# A nanobody against a Knr4/Smi1-like domain

The target is a Knr4/Smi1-like domain-containing protein from Lactobacillales, and the sequence shown may be a single domain of it.

Target sequence: MWLELLEKIERIESGYGEKLNSPINLDKIKSLSKNEINEVKIFIEQEYSRFLTKVNGLDFNGSVLYGLKTDDNCSAEVYDFFEYNNIWHEVEENKPFVFIGENNISWFVHNPSNDEYLELDMPSAEVVEKFNSLDDLLESFLSDAIEYAS

The site spans helices, strands and loops. Its middle offers the nonpolar side chains of W88, V91, M122 and P123, with acidic residues such as E90, E93, E102 and D121 around them.

The binder is a nanobody of 126 residues. Numbering runs sequentially along each chain and follows no antibody scheme.

Starting design: QVQLQESGGGLVAAGGSLRLSCAASGNIEGINSMGWYRQAPGKERELVASIYSDGRTHYADSVKGRFTISRDNAKNTVYLAMASLKPEDTAVYYCAALYRERKYHGKTRRFPKFYWGQGTQVTVSS

Predicted starting complex, target first:
């Protein structure tokens, strides 16, 4: 379902001479050593890897899904998952969440304490929308991103 | 490369008022919102109030009805009018800017980022 939306984005970007980021290998995901929030690592390994093995993050017309910077992609246009979670976690209201991505007005997050997927207002962290799963969040995110680009 | 300069903190008796100011300078065109955060001893920094580029405001529940955020766009300055102050409002108050630039067709490296001021102490005596 969101794979079809990702294919649409790939076609749009190709029309501008751009390519989506290459997928990341699962072994590389596990080998990324960080002094990071354990909840972020768990989420990436258990859930978000399904996206990363298709595309290592995305920036489509200001709609951003985080990826993982590696030693091999030093010039890549990747918004690093750990870096941005560290930035957002400087604020108390944001600490409960694993930040997956953002657009111009919202954050998209997972709350590991209750397994909720949420759209939050940036910067208040007020809940705008709830999703039943990562797949539903990704579908809604990418569908909106395509609509805003047209 | 945004600089934020706070002023207006101090010591005030419970029930009193203060007005904080925060002037933004530098590369300010990318600022999406500005706001006030506070950090009491032994606690994390928490949101007090925000003002968005379109003029919408947001307040923490603990300050609604007592604090007012406003902005002078000509001076790139935000204000926090604090009334009916309580001892629990005692904290270092930080001005913050959420810096973002718009991207079109993949050309601009933007990292959403909080820029922080140095902080100004507000102490409310009982």
């Amino acid at each position: 379902m969101w794979l079809e939306l990702l294919e649409k984005i790939e076609r749009i970007e190709s029309g501008y001479g751009e390519k989506l980021n290459s997928p990341i290998n699962l072994d590389k995901i596990k080998s990324l050593s960080k002094n990071e929030i354990n909840e972020v690592k768990i989420f990436i390994e258990q859930e978000y890897s399904r996206f990363l093995t298709k595309v290592n993050g995305l920036d489509f017309n200001g709609s951003v899904l985080y990826g993982l910077k590696t030693d091999d992609n030093c010039s890549a246009e990747v918004y690093d998952f750990f870096e941005y979670n560290n930035i957002w976690h400087e604020v108390e209201e944001n600490k409960p969440f694993v930040f997956i991505g953002e657009n111009n007005i919202s954050w998209f997050v997972h709350n590991p304490s209750n397994d909720e997927y949420l759209e939050l207002d940036m910067p208040s962290a007020e809940v705008v929308e709830k999703f039943n799963s990562l797949d539903d969040l990704l579908e809604s995110f990418l569908s909106d991103a395509i609509e805003y680009a047209s | 490369q945004v600089q934020l300069q706070e002023s207006g903190g101090g010591l005030v008796a419970a029930g009193g008022s203060l007005r904080l100011s925060c002037a933004a300078s530098g590369n300010i065109e990318g600022i999406n919102s500005m706001g006030w955060y506070r950090q009491a001893p032994g606690k994390e920094r928490e949101l007090v109030a925000s003002i968005y580029s379109d003029g919408r405001t947001h307040y923490a529940d603990s300050v609604k009805g007592r604090f007012t955020i406003s902005r002078d766009n000509a001076k790139n300055t935000v204000y926090l009018a604090m009334a009916s102050l309580k001892p629990e409002d005692t904290a270092v108050y930080y001005c913050a800017a959420l810096y973002r630039e718009r991207k079109y067709h993949g050309k601009t490296r933007r990292f959403p980022k909080f820029y922080w001021g140095q902080g100004t102490q507000v102490t409310v005596s009982s």

At the outset, the nanobody's framework meets the target's E90 to K95 stretch, CDR2 lies along target D121 to E126, and CDR3 covers target Y84 and W88. Each round makes one or more swaps in the running best and is compared with it. All structures and effects on binding described here come from computation, not experiment.

## The middle of the site and the P123 patch

Round 1 makes three swaps in CDR3: L98R, R110Y and F111W. Binder L98 rests on target W88 and M122, R110 only grazes target Y79 and Y84, and F111 packs against those same tyrosines. The combination is predicted to impair binding. The variant has no reliable pose, so its contacts cannot be read. Putting a charge into the nonpolar surroundings of position 98 is a plausible cost, but any of the swaps could be responsible.

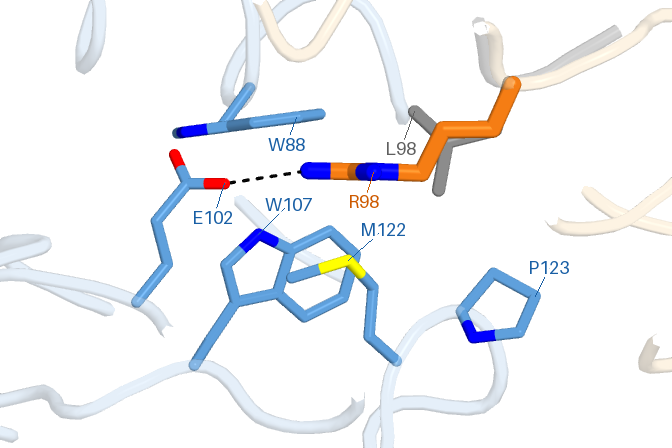
L98R beside target W88, M122 and P123, with the old side chain in gray, the new one in orange and target residues in blue. Only one of the repeated predictions is pictured each time, with dashes for its possible hydrogen bonds; only those that persist from model to model count as bonds in the text.

Round 2 tests Y52F in CDR2, where the tyrosine hydrogen-bonds to target D121 and lies against D121 and P123. This swap is computed to be unfavorable, and the placement of the binder is uncertain. Phenylalanine keeps the ring and lacks only the hydroxyl, which suggests that the bond to the aspartate matters.

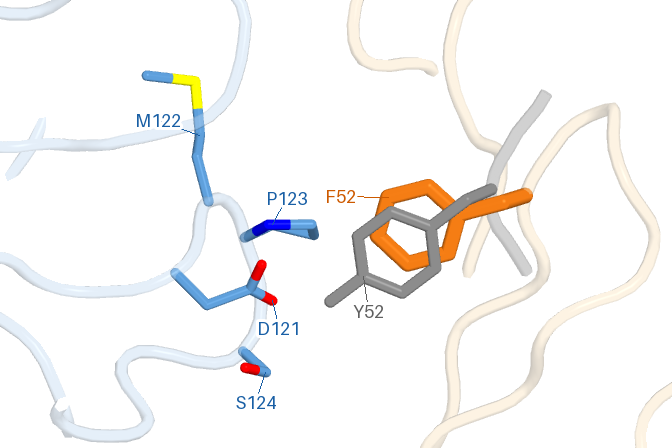
Y52F with target D121, M122, P123 and S124.

Round 3 combines S33I, Y52I and R100M. Binder S33 in CDR1 touches target P123, and Y52 has the contacts just described. R100 in CDR3 forms a salt bridge with target E102 and a hydrogen bond to the backbone of target N103. The variant comes out behind in the prediction, without a trustworthy pose. Isoleucine at 52 cannot hydrogen-bond to D121 either, which fits round 2, though the three effects cannot be separated.

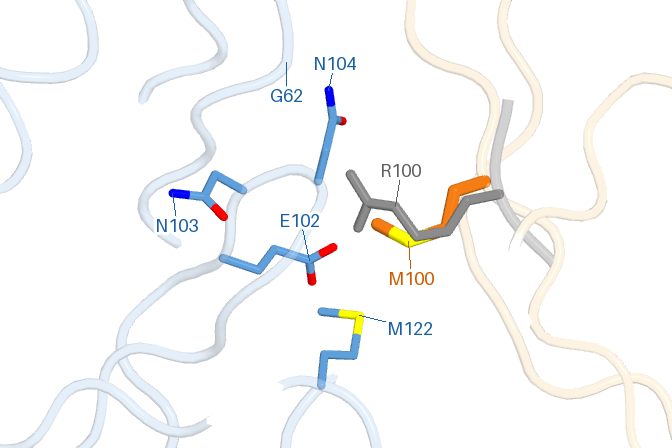
R100M near target E102, N103 and N104.

Round 4 makes S33K alone, replacing the small serine that sits against target P123. The swap is predicted to diminish binding. No dependable geometry emerges, but a long, charged side chain is probably hard to accommodate so close to the proline ring.

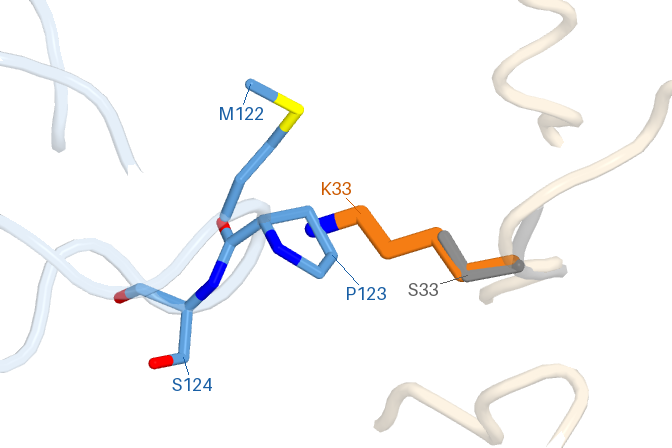
S33K beside target M122, P123 and S124, with the variant laid onto the earlier design's pose.

Round 5 pairs L98Y with K107I in CDR3. The leucine contacts target W88 and M122, while the lysine has no lasting partner. The pair is computed to be unfavorable and leaves the pose unresolved. Both arginine and tyrosine are larger and more polar than leucine, so position 98 may need a compact nonpolar side chain, though neither replacement is tested alone.

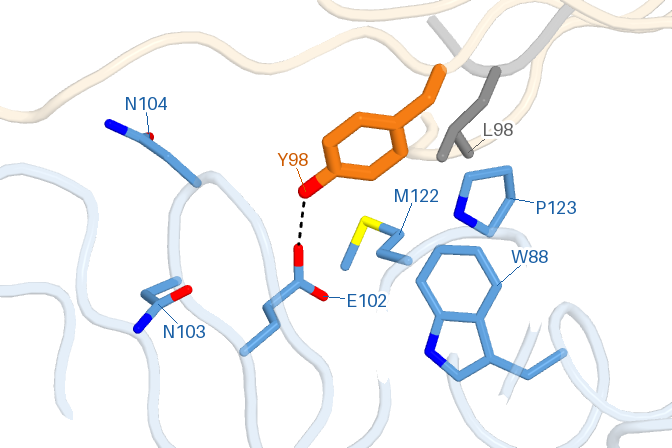
L98Y among target W88, E102, M122 and P123.

Round 6 joins N32F to Y52F. Binder N32 in CDR1 just brushes target N104, and Y52 bonds to target D121. The prediction puts this variant behind, again with no firm placement. Since Y52F is unfavorable on its own, we learn only that N32F does not make up for it.

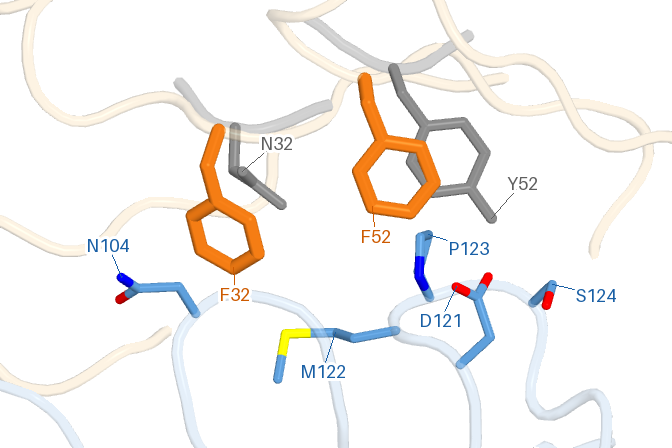
Y52F and N32F with target N104, D121 and P123.

## CDR3 along Y79, Y84 and E102

Round 7 brings H58S, T108W and P112V. Binder H58 in CDR2 lies on target S124 and E126 and hydrogen-bonds to E126. In CDR3, T108 makes no consistent contact, and P112 sits on target Y84 and W88. Predicted binding is essentially unchanged. The pose is too uncertain to show whether the swaps are each neutral or offset one another. The starting design is still the running best.

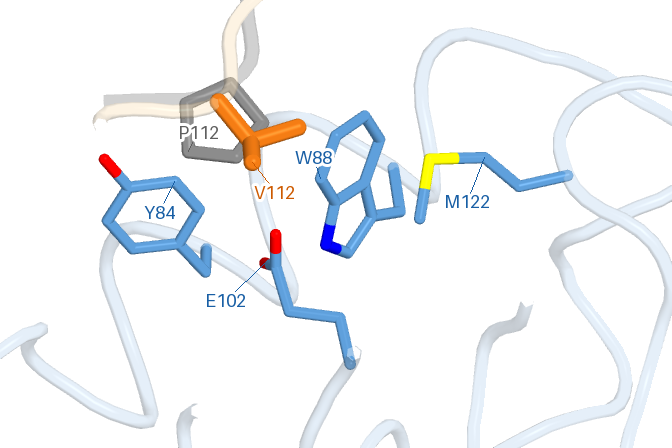
P112V next to target Y84, W88 and E102.

Round 8 makes R100L and F111I. The arginine engages target E102 and the N103 backbone, and the phenylalanine packs against target Y79 and Y84. Together the swaps are predicted to improve binding, and both enter the running best. L100 now leans on target N104, while I111 has no steady partner. The contacts do not readily explain the gain, since a salt bridge and an aromatic contact are given up. The loop may settle differently, and neither swap can take the credit alone.

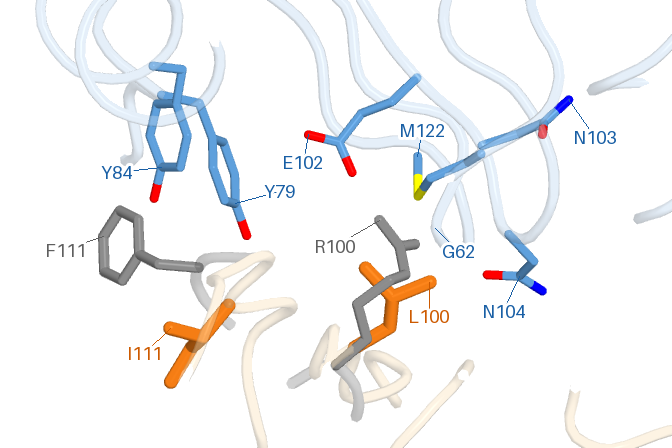
R100L and F111I with target Y79, Y84, E102 and N104.

Round 9 tries R109N, at a CDR3 position that only skims target E77 and Y79. The variant comes out ahead in the prediction and is carried forward. N109 makes no persistent contact. Elsewhere, binder H58 loses its hydrogen bond to target E126, and binder P112 loses a contact with target E102. These losses do not account for the result, so any benefit is probably indirect.

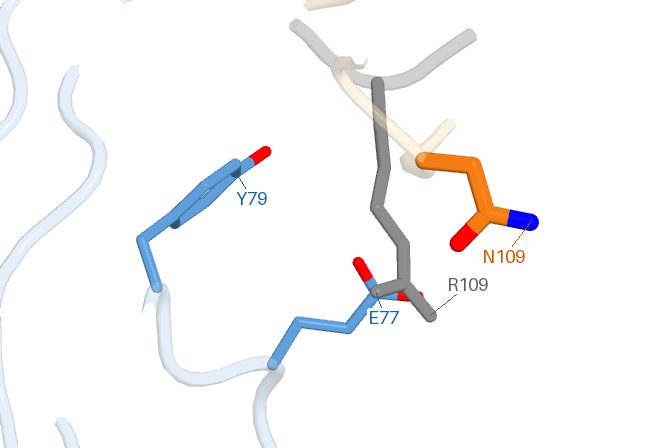
R109N near target E77 and Y79.

Round 10 makes P112S. In the current running best, this proline has only a glancing contact with target I87. The swap is predicted to boost binding and is kept. S112 packs against target Y84 and W88 and hydrogen-bonds to target E102. Serine is small enough to fit beside the rings and, unlike proline or valine, has a hydroxyl to offer the carboxylate. That pairing is the likely benefit, perhaps helped by a freer backbone.

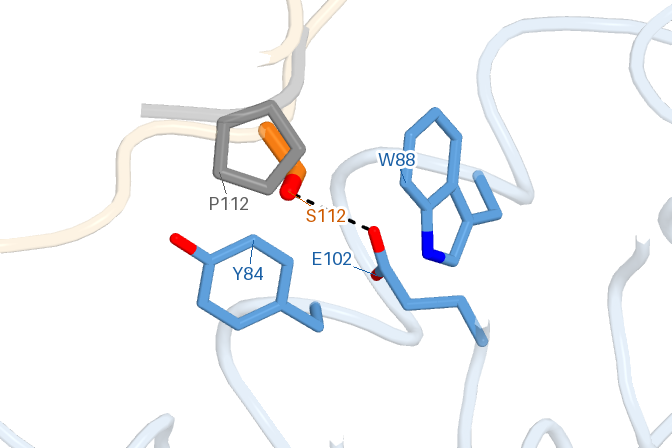
P112S with target Y84, W88 and E102.

## The G62 and N104 loops and the W88 helix

Round 11 tests R102Y. Binder R102, in CDR3, lies against target G62. The computed effect is about neutral, so the running best keeps its arginine. The tyrosine also lies against G62, suggesting that in this setting either side chain simply covers the same bit of backbone.

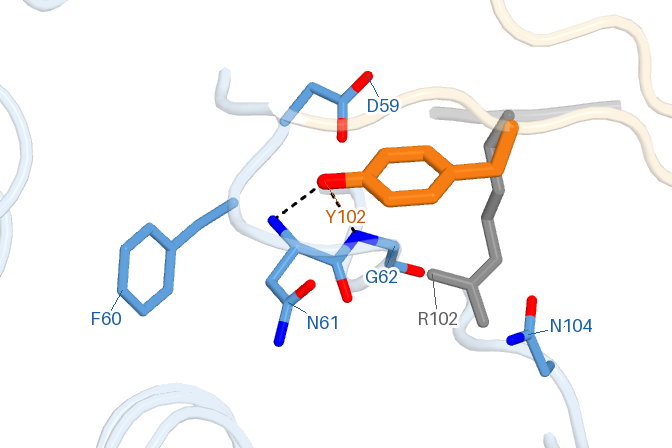
R102Y beside target D59, N61, G62 and N104.

Round 12 makes F114M near the end of CDR3, where the phenylalanine contacts target W88, V91 and W107. It is predicted to impair binding. Methionine retains only W88, and a new contact between binder R110 and target G62 evidently does not compensate. A broad, rigid ring probably spans this nonpolar patch better than a thin, flexible chain.

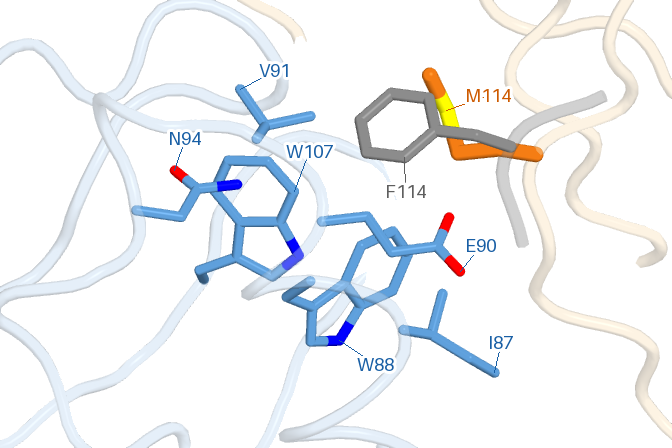
F114M among target W88, V91 and W107.

Round 13 combines N32I and R56N. Binder N32 by now hydrogen-bonds to the backbone of target N104, while R56 in CDR2 has no stable contact. The pair comes out behind in the prediction. I32 merely grazes target N104 and M122, and N56 also finds no partner. The lost hydrogen bond is the likelier cause, although the swaps are not separated.

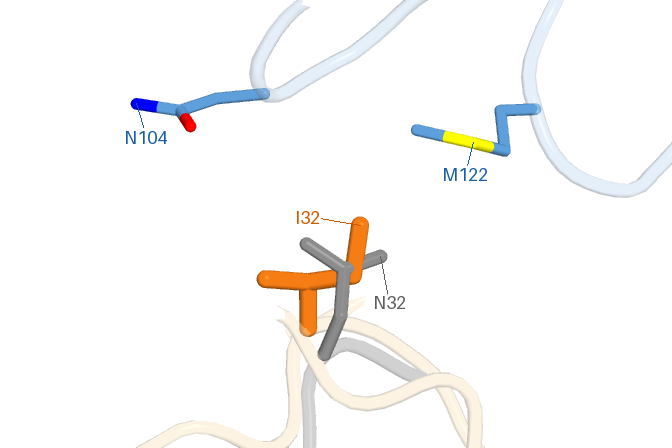
N32I near target N104 and M122.

## CDR3 at the D59 edge

Round 14 makes L100I, R102Y and K113R. Binder L100 rests on target N104 and M122, R102 on target G62, and K113 lightly touches target I87 and W88. The set is computed to be favorable and becomes the running best. I100 and R113 keep their predecessors' contacts. Y102 now packs against target N61 and G62 and hydrogen-bonds to target N104, and binder R110 gains a bond to the target N103 backbone. Because R102Y alone is neutral, its companions seem to matter, perhaps by shifting the loop so that these bonds can form.

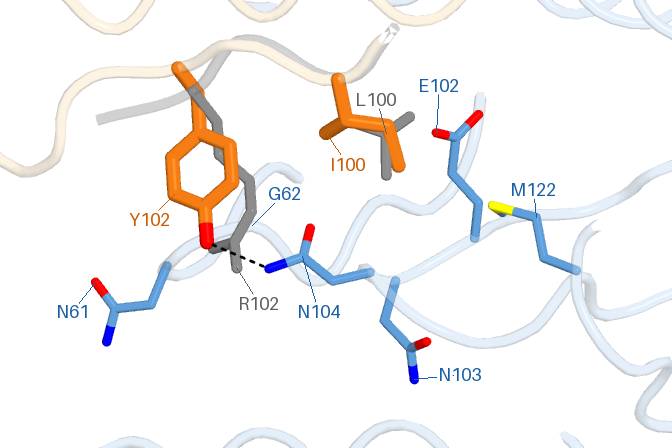
R102Y and L100I with target N61, G62, N104 and M122.

Round 15 introduces E29D in CDR1, with K103R and N109R in CDR3. Binder E29 and K103 have no regular partners, and N109 brushes target A76 and Y79. The trio is predicted to improve binding and is carried forward. D29 and R103 remain without steady contacts, and R109 only skims Y79. The notable change is at binder Y102, which leaves target G62 and gains a hydrogen bond to target D59, possibly the source of the gain. Position 109 is back to its original arginine, so round 9 gives no general rule for it.

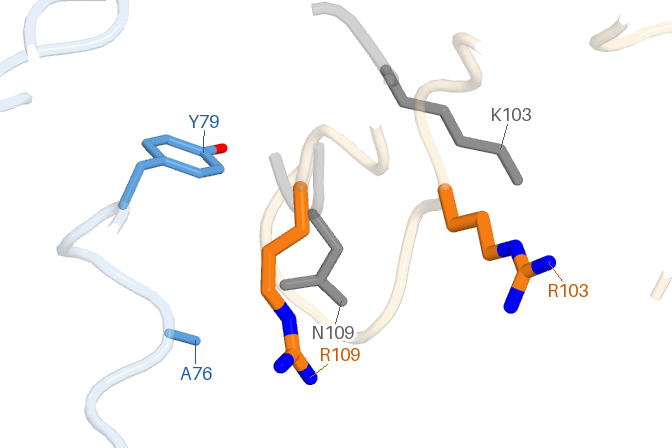
N109R and K103R, with target A76 and Y79.

Round 16 pairs S33A with Y102R. Binder S33 touches target P123, while Y102 packs against target D59 and hydrogen-bonds to it. This variant falls far behind in the prediction and is dropped. A33 still touches P123, but R102 lies on target N104 instead of D59. Binder I100 picks up target M122, and binder R109 comes close to target K69, a like charge. Losing the D59 contact is a reasonable suspect. However, S33A is never tested alone, and arginine and tyrosine are about equal in round 11, so any preference for tyrosine probably depends on the surrounding loop.

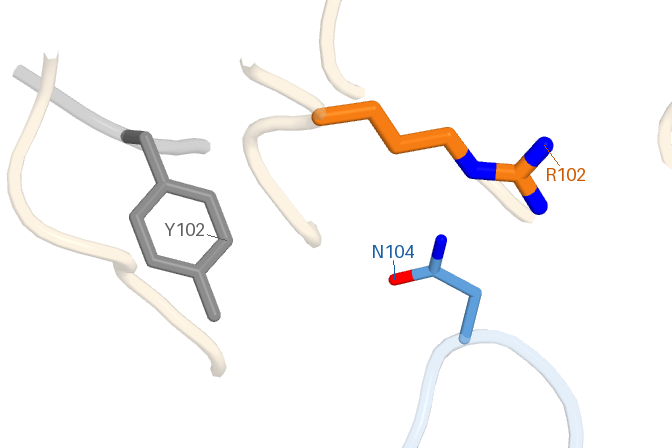
Y102R near target N104, with the old binder laid onto the new pose.

## What the target asks of a binder

The best design overall is the one from round 15. It carries E29D, R100I, R102Y, K103R, F111I, P112S and K113R. Its predicted binding is far better than that of the start, and its interface is modelled with confidence.

Final design: QVQLQESGGGLVAAGGSLRLSCAASGNIDGINSMGWYRQAPGKERELVASIYSDGRTHYADSVKGRFTISRDNAKNTVYLAMASLKPEDTAVYYCAALYIEYRYHGKTRRISRFYWGQGTQVTVSS

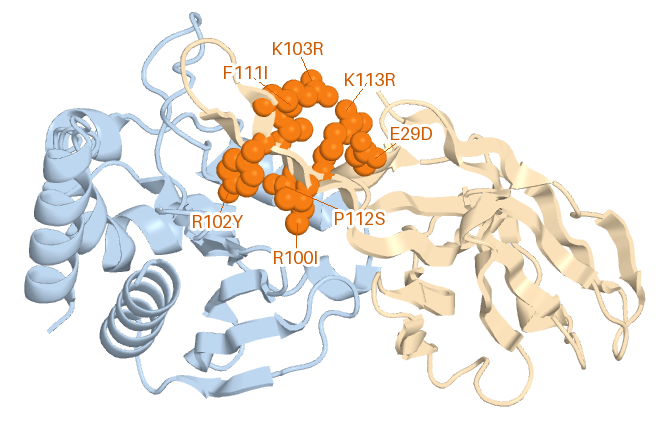
The whole final complex, with the target in pale blue, the binder in pale orange and side chains that differ from the start as orange spheres.

In the middle of the site, the predictions favor nonpolar packing: an aromatic ring at binder 114 across target W88, V91 and W107 and, less certainly, leucine at 98 on target W88 and M122. Variants with an aliphatic residue at 100, against target N104, also fare well, though always alongside other swaps.

Around that middle, the predictions favor hydrogen-bond donors facing the target's acids. Single swaps support tyrosine at binder 52 for target D121 and serine at 112 for target E102. Tyrosine at 102 for target D59 and asparagine at 32 for the target N104 backbone rest on combined swaps.

Other contacts appear in the final model without being tested alone. Binder R110 forms a salt bridge with target E102 and bonds to target Y79, N103 and N104, while binder K107 pairs with target E77. The unaltered framework contributes Y37 and W116 on target V91, backbone bonds from R45 and L47 to target E92 and E93, and a salt bridge from E44 to target K95.

The predictions argue against removing the hydroxyl at binder 52, putting a long charged side chain at 33, or giving up the ring at 114. More tentatively, they also disfavor large polar residues at 98 and the loss of tyrosine at 102 once it reaches target D59.